# Designing a minibinder against a carbohydrate-binding domain-containing protein

The target is a carbohydrate-binding domain-containing protein from an Oscillospiraceae bacterium.

Target sequence: MNITTTSLYNLTSAEVEFSACEDTVKIKVPDHDEGFGIIVKNNATTDGTVIIKGGNSVLAMGDMAVDVKKGSETLINLKDTGRFKNVHGEDAGYIVLNISGVTSSSIELFAFGL

Starting binder sequence: GRRITKEDFERIRPFARKVLDKLIEKGRVHLVIEDGDLDEDAKAYVLAMLASKGILDEELEKLIKEYQ

Modelled complex:
């Protein structure tokens, strides 16, 4: 599934809506240097993992696995989006997430920029 | 979804970091890849969380008073 980043700054209003995940989620990352965050809600009864895939630029440093505790919210702050952002191929301009350890639709996420 | 306005941002701005810190301290929220200043992220996170729970109006006022 593909999602876009919602700007929560410099708008008169913004809709906050969490999206139920699929096994793979692709997030369009803004080009500017504003902050980027992801809020993950784990609605499952078991812990899960959000894997932030390493990008394909020279800044890439491989995947990062983020534990998402059952019945909780996790704020993921990607101050260094360069290590995860794709710059080549069909995923250019996107960060790719894989959901594992739980049924993916039990994970909801909201991506935002400042 | 819930709508967040510029007025909501201005209302939460002076308290957002304190509210976020209390939620982390209480184990209600987990923070990953924190680097440097989170003040802008804190207000965005708090507003998004409150909007998703349908408590942005009245309960936001109570929460701000509690965590000031």
């Amino acid at each position: 599934m593909n999602i876009t980043t919602t700007s929560l700054y410099n708008l008169t209003s913004a809709e906050v809506e969490f999206s139920a995940c699929e096994d793979t989620v692709k997030i369009k990352v803004p080009d500017h240097d504003e902050g980027f965050g992801i809020i993950v809600k784990n609605n499952a009864t078991t812990d899960g993992t959000v894997i932030i895939k390493g990008g394909n630029s020279v800044l890439a440093m491989g995947d990062m696995a983020v534990d998402v505790k059952k019945g909780s919210e996790t704020l993921i702050n990607l101050k260094d989006t360069g290590r995860f952002k794709n710059v080549h191929g069909e995923d250019a301009g996107y960060i790719v997430l894989n959901i594992s350890g739980v049924t993916s639709s039990s994970i909801e996420l909201f991506a935002f920029g400042l | 979804g819930r709508r967040i306005t510029k007025e909501d941002f201005e209302r939460i701005r002076p308290f957002a970091r304190k509210v976020l810190d209390k939620l982390i301290e209480k184990g209600r929220v987990h923070l990953v890849i924190e680097d440097g200043d989170l003040d802008e992220d804190a207000k965005a996170y708090v507003l998004a969380m409150l909007a998703s729970k349908g408590i942005l109006d009245e309960e936001l006022e109570k929460l701000i008073k509690e965590y000031q």

All structures and binding outcomes here are computed predictions, with no experimental measurement behind them.

## Design 1: p.Asp41Val

Relative to the starting design, p.Asp41Val makes the predicted interaction with the target stronger. Asp41, in the binder's third helix, hydrogen-bonds to target Asn77 and touches Leu114. Valine instead rests against target Leu75 and Asn77, while binder Met49 gains contacts with target Phe18 and Lys41. A small nonpolar side chain probably suits this largely hydrophobic patch better than a carboxylate, which is costly to remove from water. The replacement is kept.

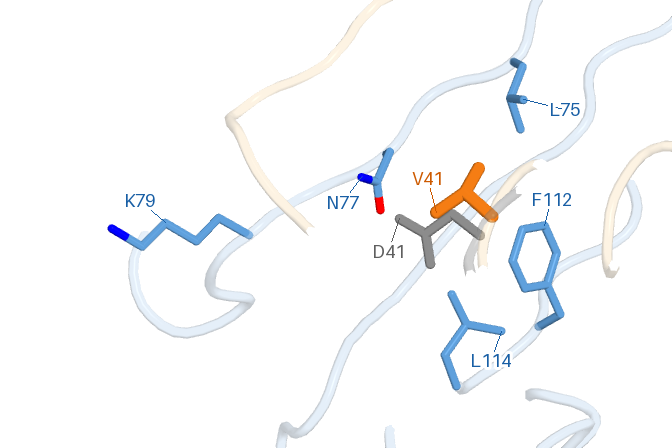
Close-up of p.Asp41Val, with the old side chain in gray, the new one in orange and target residues, including Leu75, Asn77 and Leu114, in blue. Here and below, any dashes link polar atoms that lie close in one sampled model; the description keeps to bonds found in a majority of the models.

## Design 2: p.Ala44Ile

Compared with the best design so far, p.Ala44Ile is predicted to enhance affinity. One helical turn beyond binder Val41, Ala44 touches only target Phe112. Isoleucine also reaches target Leu8 and Leu114, which suggests that it fills hydrophobic space that alanine leaves open. It is carried forward alongside Val41.

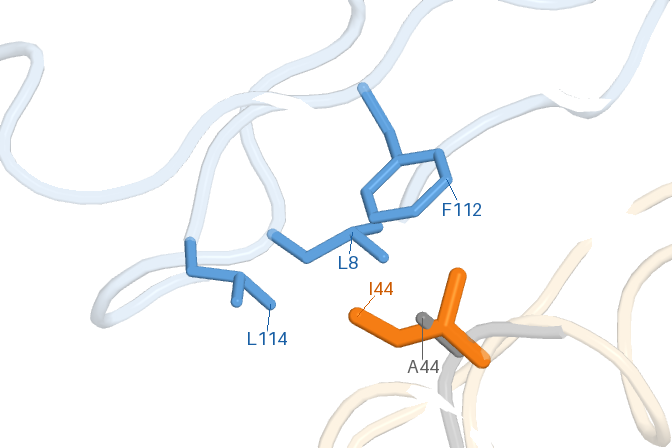
The p.Ala44Ile replacement with target Leu8, Phe112 and Leu114.

## Design 3: p.Gly1Ser/p.Ile33Ser/p.Lys43Ala

The combination p.Gly1Ser/p.Ile33Ser/p.Lys43Ala is expected to bind far better than the best design so far. At the binder's N-terminus, Gly1 has no stable contact, whereas serine lies against target Glu15 and hydrogen-bonds to the backbone of Val16. In the binder's second strand, Ser33 exchanges isoleucine's packing against target Asn77 for a hydrogen bond. Binder position 43, in the third helix, has no lasting contact in either form. The new hydrogen bonds plausibly help, but no single replacement can be credited. All three are kept.

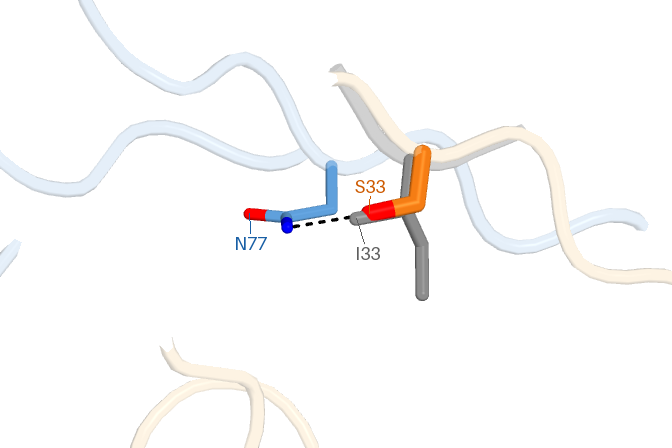
The p.Ile33Ser replacement with target Asn77.

## Design 4: p.Ser52Glu

With p.Ser52Glu present, the binder's modelled hold stays about level with that of the best design so far. Ser52, in the binder's third helix, touches target Phe18. Glutamate retains this and adds a salt bridge to target Lys41, but binder Met49 loses contact with that lysine. Gain and loss may offset each other. Serine stays.

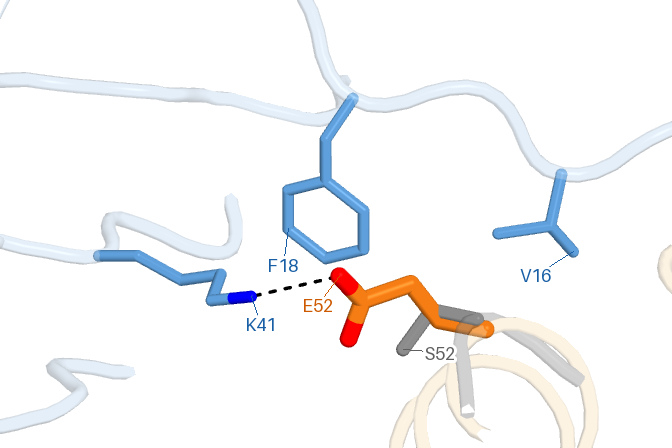
The p.Ser52Glu replacement with target Val16, Phe18 and Lys41.

## Design 5: p.Glu40Asp

Relative to the best design so far, p.Glu40Asp makes the predicted interaction neither appreciably stronger nor weaker. Either acid at this third-helix position rests against target Leu114, so the contact appears to tolerate a side chain shorter by one carbon. Glutamate is retained.

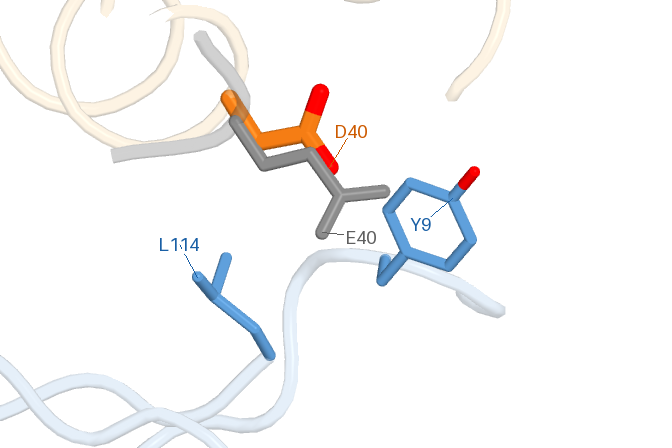
The p.Glu40Asp replacement with target Tyr9 and Leu114.

## Design 6: p.Ala48Arg

Compared with the best design so far, p.Ala48Arg is predicted to reduce affinity. Ala48, in the binder's third helix, sits against target Val16 and Phe110. Arginine keeps both, reaches target Phe18 and hydrogen-bonds to the Val16 backbone, yet binder Arg3, Phe9 and Val29 each lose a contact. Fitting a long, charged side chain into this nonpolar patch probably costs more than the added contacts return. Alanine stays.

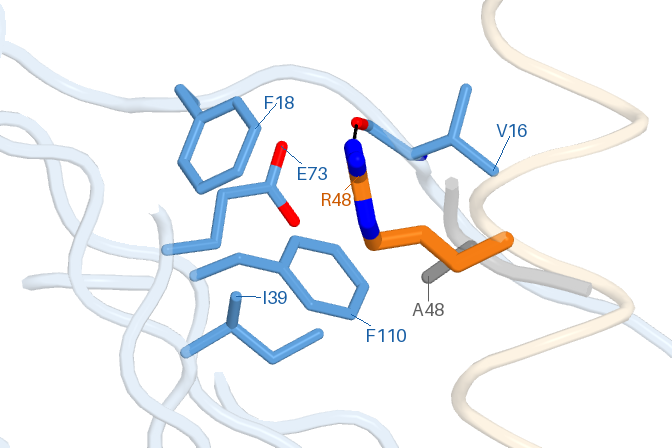
The p.Ala48Arg replacement with target residues including Val16, Phe18 and Phe110.

## Design 7: p.Val41Ile

The p.Val41Ile design is expected to be a far worse binder than the best so far. Isoleucine keeps valine's contacts with target Leu75, Asn77 and Phe112 and adds Leu114. Among the losses elsewhere, however, is the salt bridge between binder Glu34 and target Arg83. The site may already be full with valine, so that even one extra carbon shifts the binder. Val41 remains.

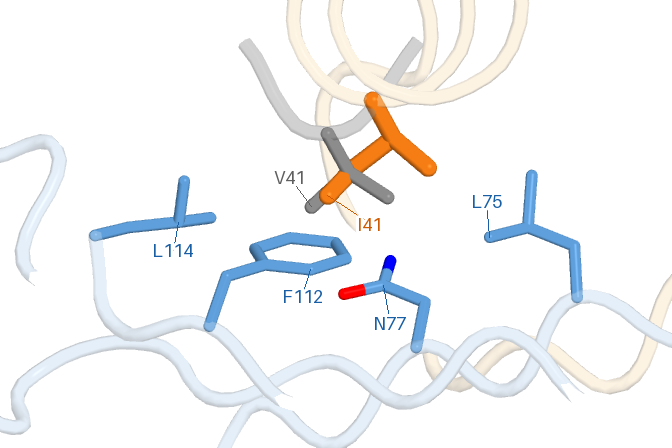
The p.Val41Ile replacement with target Leu75, Asn77, Phe112 and Leu114.

## Design 8: p.Met49Leu

With p.Met49Leu, the predicted hold on the target becomes much looser than in the best design so far. From the binder's third helix, Met49 reaches target Phe18, Lys41 and Glu73. Leucine keeps only Glu73 of these and turns to target Leu75, which binder Leu20 no longer touches. Methionine's flexible, unbranched chain seems to offer a reach that leucine cannot match, and it is retained.

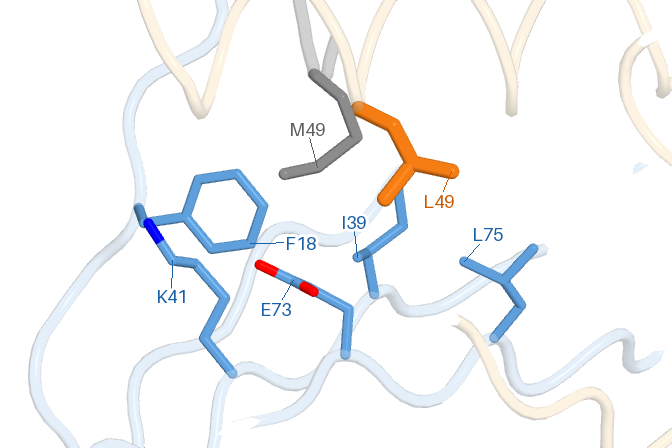
The p.Met49Leu replacement with target residues including Phe18, Lys41, Glu73 and Leu75.

## Design 9: p.Ala51Phe

Relative to the best design so far, p.Ala51Phe makes the computed interaction much weaker. Ala51, late in the binder's third helix, nestles against target Val16, which phenylalanine only grazes. The backbone hydrogen bond between binder Lys6 and target Thr12 also disappears. The ring probably lacks room and disturbs the binder's N-terminal segment. Alanine stays.

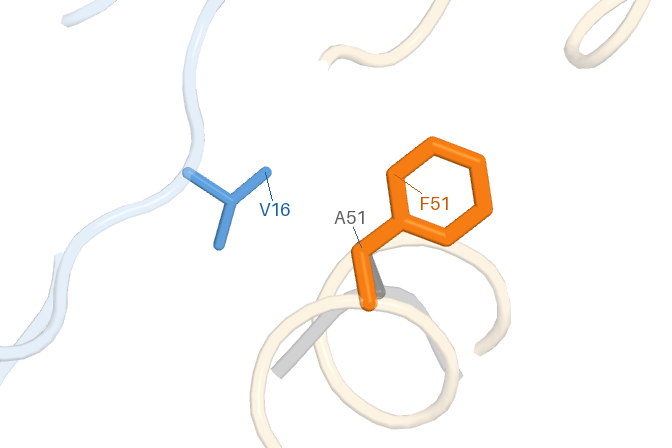
The p.Ala51Phe replacement with target Val16.

## Design 10: p.Arg2Ile

Compared with the best design so far, p.Arg2Ile is predicted to reduce affinity sharply. In the binder's N-terminal loop, both residues make the same backbone hydrogen bond with target Val16. Binder Ser1 gains contacts with target Glu15 and Glu17, while binder Met49 loses target Phe18. These shifts do not readily explain so large a drop. Arginine is retained.

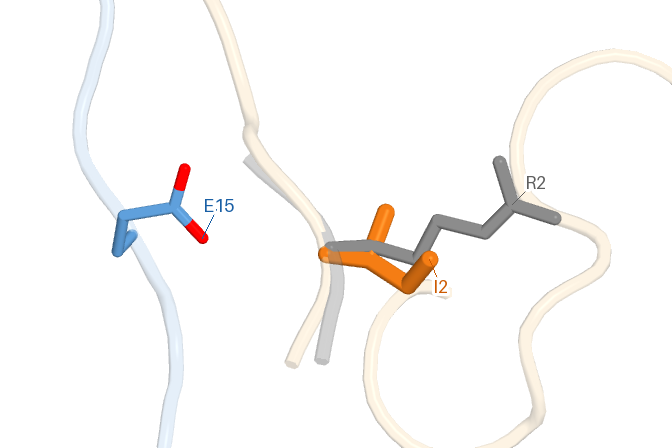
The p.Arg2Ile replacement with target Glu15.

## Design 11: p.Ser33Glu/p.Tyr45Met/p.Ser52Ile

The combination p.Ser33Glu/p.Tyr45Met/p.Ser52Ile is expected to bind far worse than the best design so far. Binder Glu33 loses serine's hydrogen bond and merely brushes target Asn77 and Lys79. In the binder's third helix, Tyr45 lies against target Ile39 and Leu75 and hydrogen-bonds to Glu73, whereas methionine finds no stable partner. Binder Ile52 likewise gives up target Phe18. Every position loses something, so the blame cannot be apportioned. None of the replacements is kept.

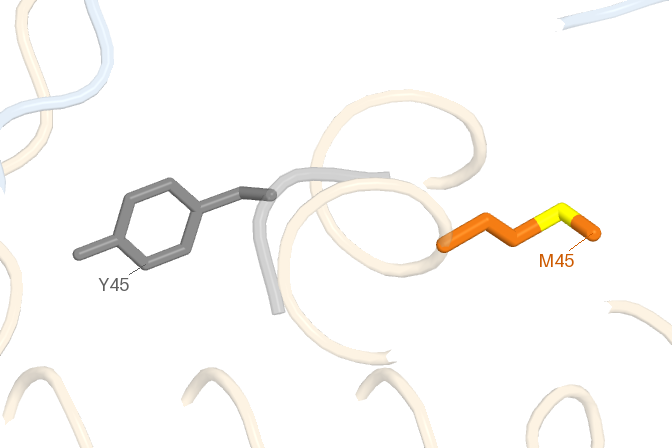
The p.Tyr45Met replacement, with the old binder superimposed on the new pose and no target residue near enough to draw.

## Design 12: p.Arg2Leu

With p.Arg2Leu present, the modelled hold roughly matches that of the best design so far. The backbone hydrogen bond to target Val16 again persists, and arginine's charge appears dispensable. Isoleucine, unlike leucine or arginine, branches right beside the backbone, which might account for design 10, although the contacts do not establish this. Arg2 stays.

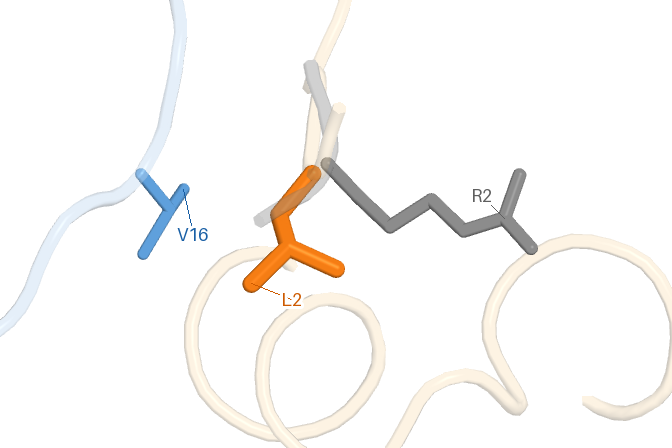
The p.Arg2Leu replacement with target Val16.

## Design 13: p.Ser1Glu

Relative to the best design so far, p.Ser1Glu makes the predicted interaction weaker. Serine's contact with target Glu15 and its hydrogen bond to the Val16 backbone both vanish, and glutamate forms nothing lasting in their place. Target Glu15 and Glu17 probably make this an unfavorable place for another negative charge. Serine is retained.

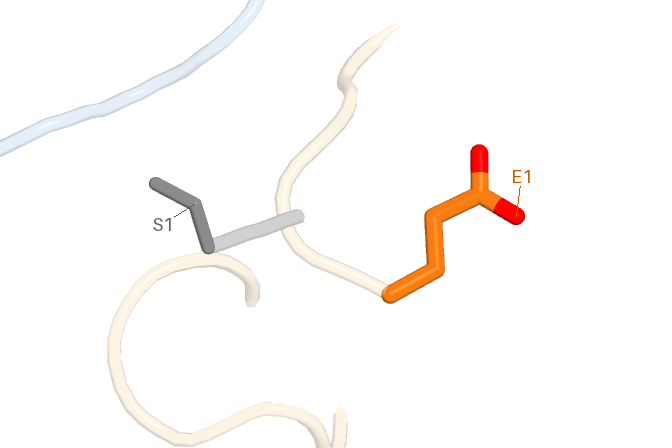
The p.Ser1Glu replacement, with the old binder superimposed on the new pose and no target residue near enough to draw.

## Design 14: p.Ser1Glu/p.Glu40Ala/p.Ser52Thr

Compared with the best design so far, p.Ser1Glu/p.Glu40Ala/p.Ser52Thr is predicted to reduce affinity greatly. Binder Glu1 loses serine's contacts and sits near the like charges of target Glu15 and Glu17. Binder Ala40 no longer reaches target Leu114, while binder Thr52 keeps target Phe18 and adds Val16. The drop exceeds that for p.Ser1Glu alone, suggesting a further cost from one or both of the other replacements. All three are discarded.

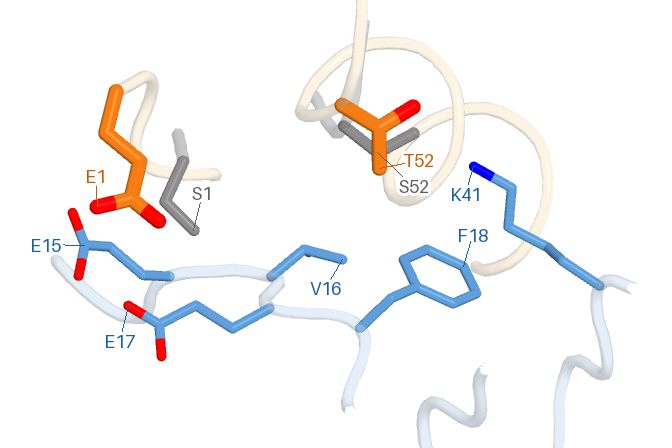
The p.Ser1Glu/p.Ser52Thr replacements with target Glu15, Val16, Glu17, Phe18 and Lys41.

## Design 15: p.Arg28Met

The p.Arg28Met design is expected to be a far worse binder than the best so far. In the loop before the binder's second strand, arginine only skims target Glu73, and methionine only skims Ser72 and Glu73. The losses appear elsewhere: binder Arg2 and Arg3 give up their hydrogen bonds to target Val16 and Ser13, respectively. The local contacts do not explain this effect. Arg28 remains.

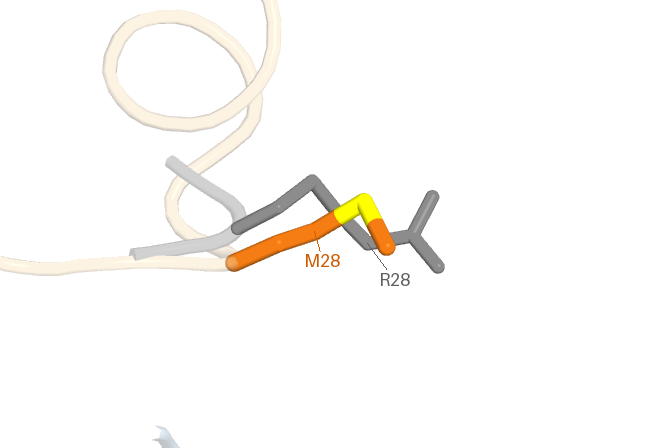
The p.Arg28Met replacement, with no target residue near enough to draw.

## Design 16: p.Glu34Phe/p.Tyr45Phe/p.Ala48Gly

With p.Glu34Phe/p.Tyr45Phe/p.Ala48Gly, the predicted hold becomes much looser than in the best design so far. In the loop after the binder's second strand, Phe34 keeps glutamate's contacts with target Asn77 and Leu78 and adds Met64, but forfeits the salt bridge to Arg83 and the hydrogen bond to the Lys79 backbone. Binder Phe45 preserves tyrosine's packing but lacks the hydroxyl that bonds to target Glu73. Binder Gly48 loses alanine's snug fit against target Val16 and Phe110, and may also destabilize the helix. Any of these could contribute, and none is carried forward.

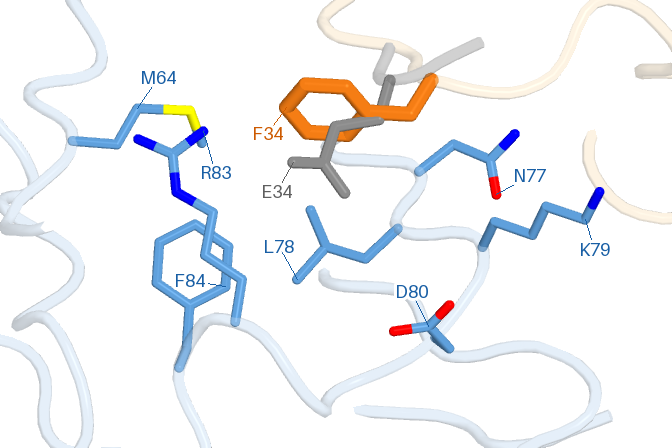
The p.Glu34Phe replacement with target residues including Met64, Asn77, Leu78, Lys79 and Arg83.

## Design 17: p.His30Glu

Relative to the best design so far, p.His30Glu leaves the computed interaction about as strong. In the binder's second strand, both residues touch target Lys69 and form backbone hydrogen bonds with Glu73 and Leu75. Glutamate adds a salt bridge to target Lys69 and contact with Thr74, while binder Ile44 loses target Leu114. As in design 4, a new charge pair brings no clear benefit, perhaps because water competes for both partners. Histidine stays.

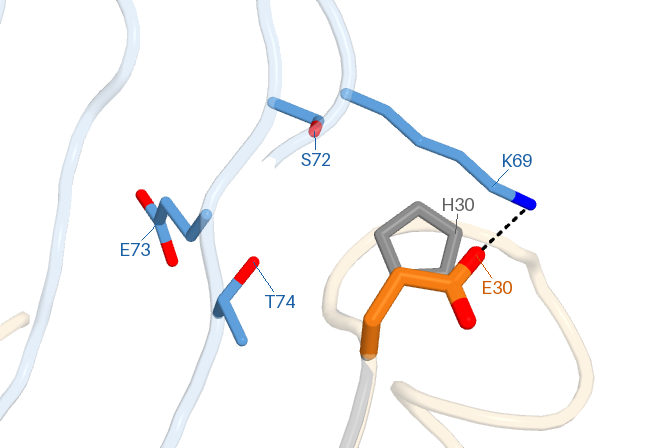
The p.His30Glu replacement with target Lys69, Ser72, Glu73 and Thr74.

## The best design overall

Design 3 is the best overall. It carries p.Gly1Ser/p.Ile33Ser/p.Asp41Val/p.Lys43Ala/p.Ala44Ile and is predicted to bind far better than the starting design, with a confidently modelled interface.

Final binder sequence: SRRITKEDFERIRPFARKVLDKLIEKGRVHLVSEDGDLDEVAAIYVLAMLASKGILDEELEKLIKEYQ

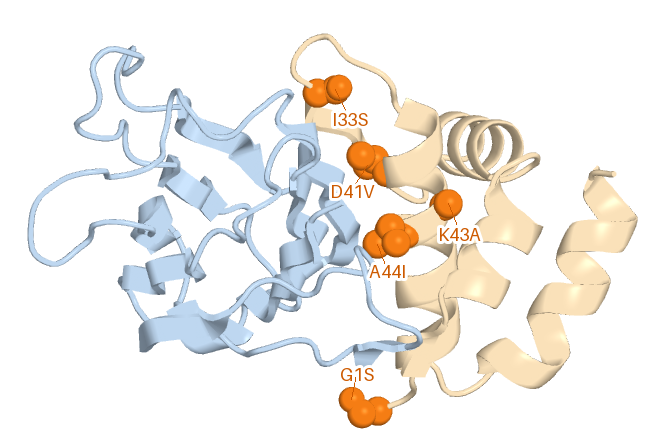
The whole final complex, with the target in pale blue, the binder in pale orange and the side chains that differ from the start as orange spheres.

## What this target wants from a binder

The predictions favor a binder that pairs its backbone with two stretches of the target. Binder Arg2, Ile4 and Lys6 bond to target Val16, Ala14 and Thr12, while binder His30, Val32 and Glu34 run along target Glu73, Leu75 and Asn77. Polar side chains accompany this pairing: serine at binder positions 1 and 33, and glutamate at 34 opposite target Arg83. The evidence for positions 33 and 34 comes only from combined replacements.

In the binder's third helix, the predictions favor closely fitted, mostly nonpolar side chains. These are valine at 41 against target Leu75 and Phe112, isoleucine at 44 among target Leu8, Phe112 and Leu114, methionine at 49 reaching target Phe18, and alanine at 48 and 51 against target Val16. Binder Tyr45 supplies both packing and a hydrogen bond, although it is never replaced alone.

The models argue against aspartate or isoleucine at binder position 41, leucine at 49, bulky residues at 48 and 51, glutamate at 1, isoleucine at 2 and methionine at 28. Added salt bridges from positions 30 and 52 bring no predicted gain, so a new contact is best judged together with what happens across the rest of the interface.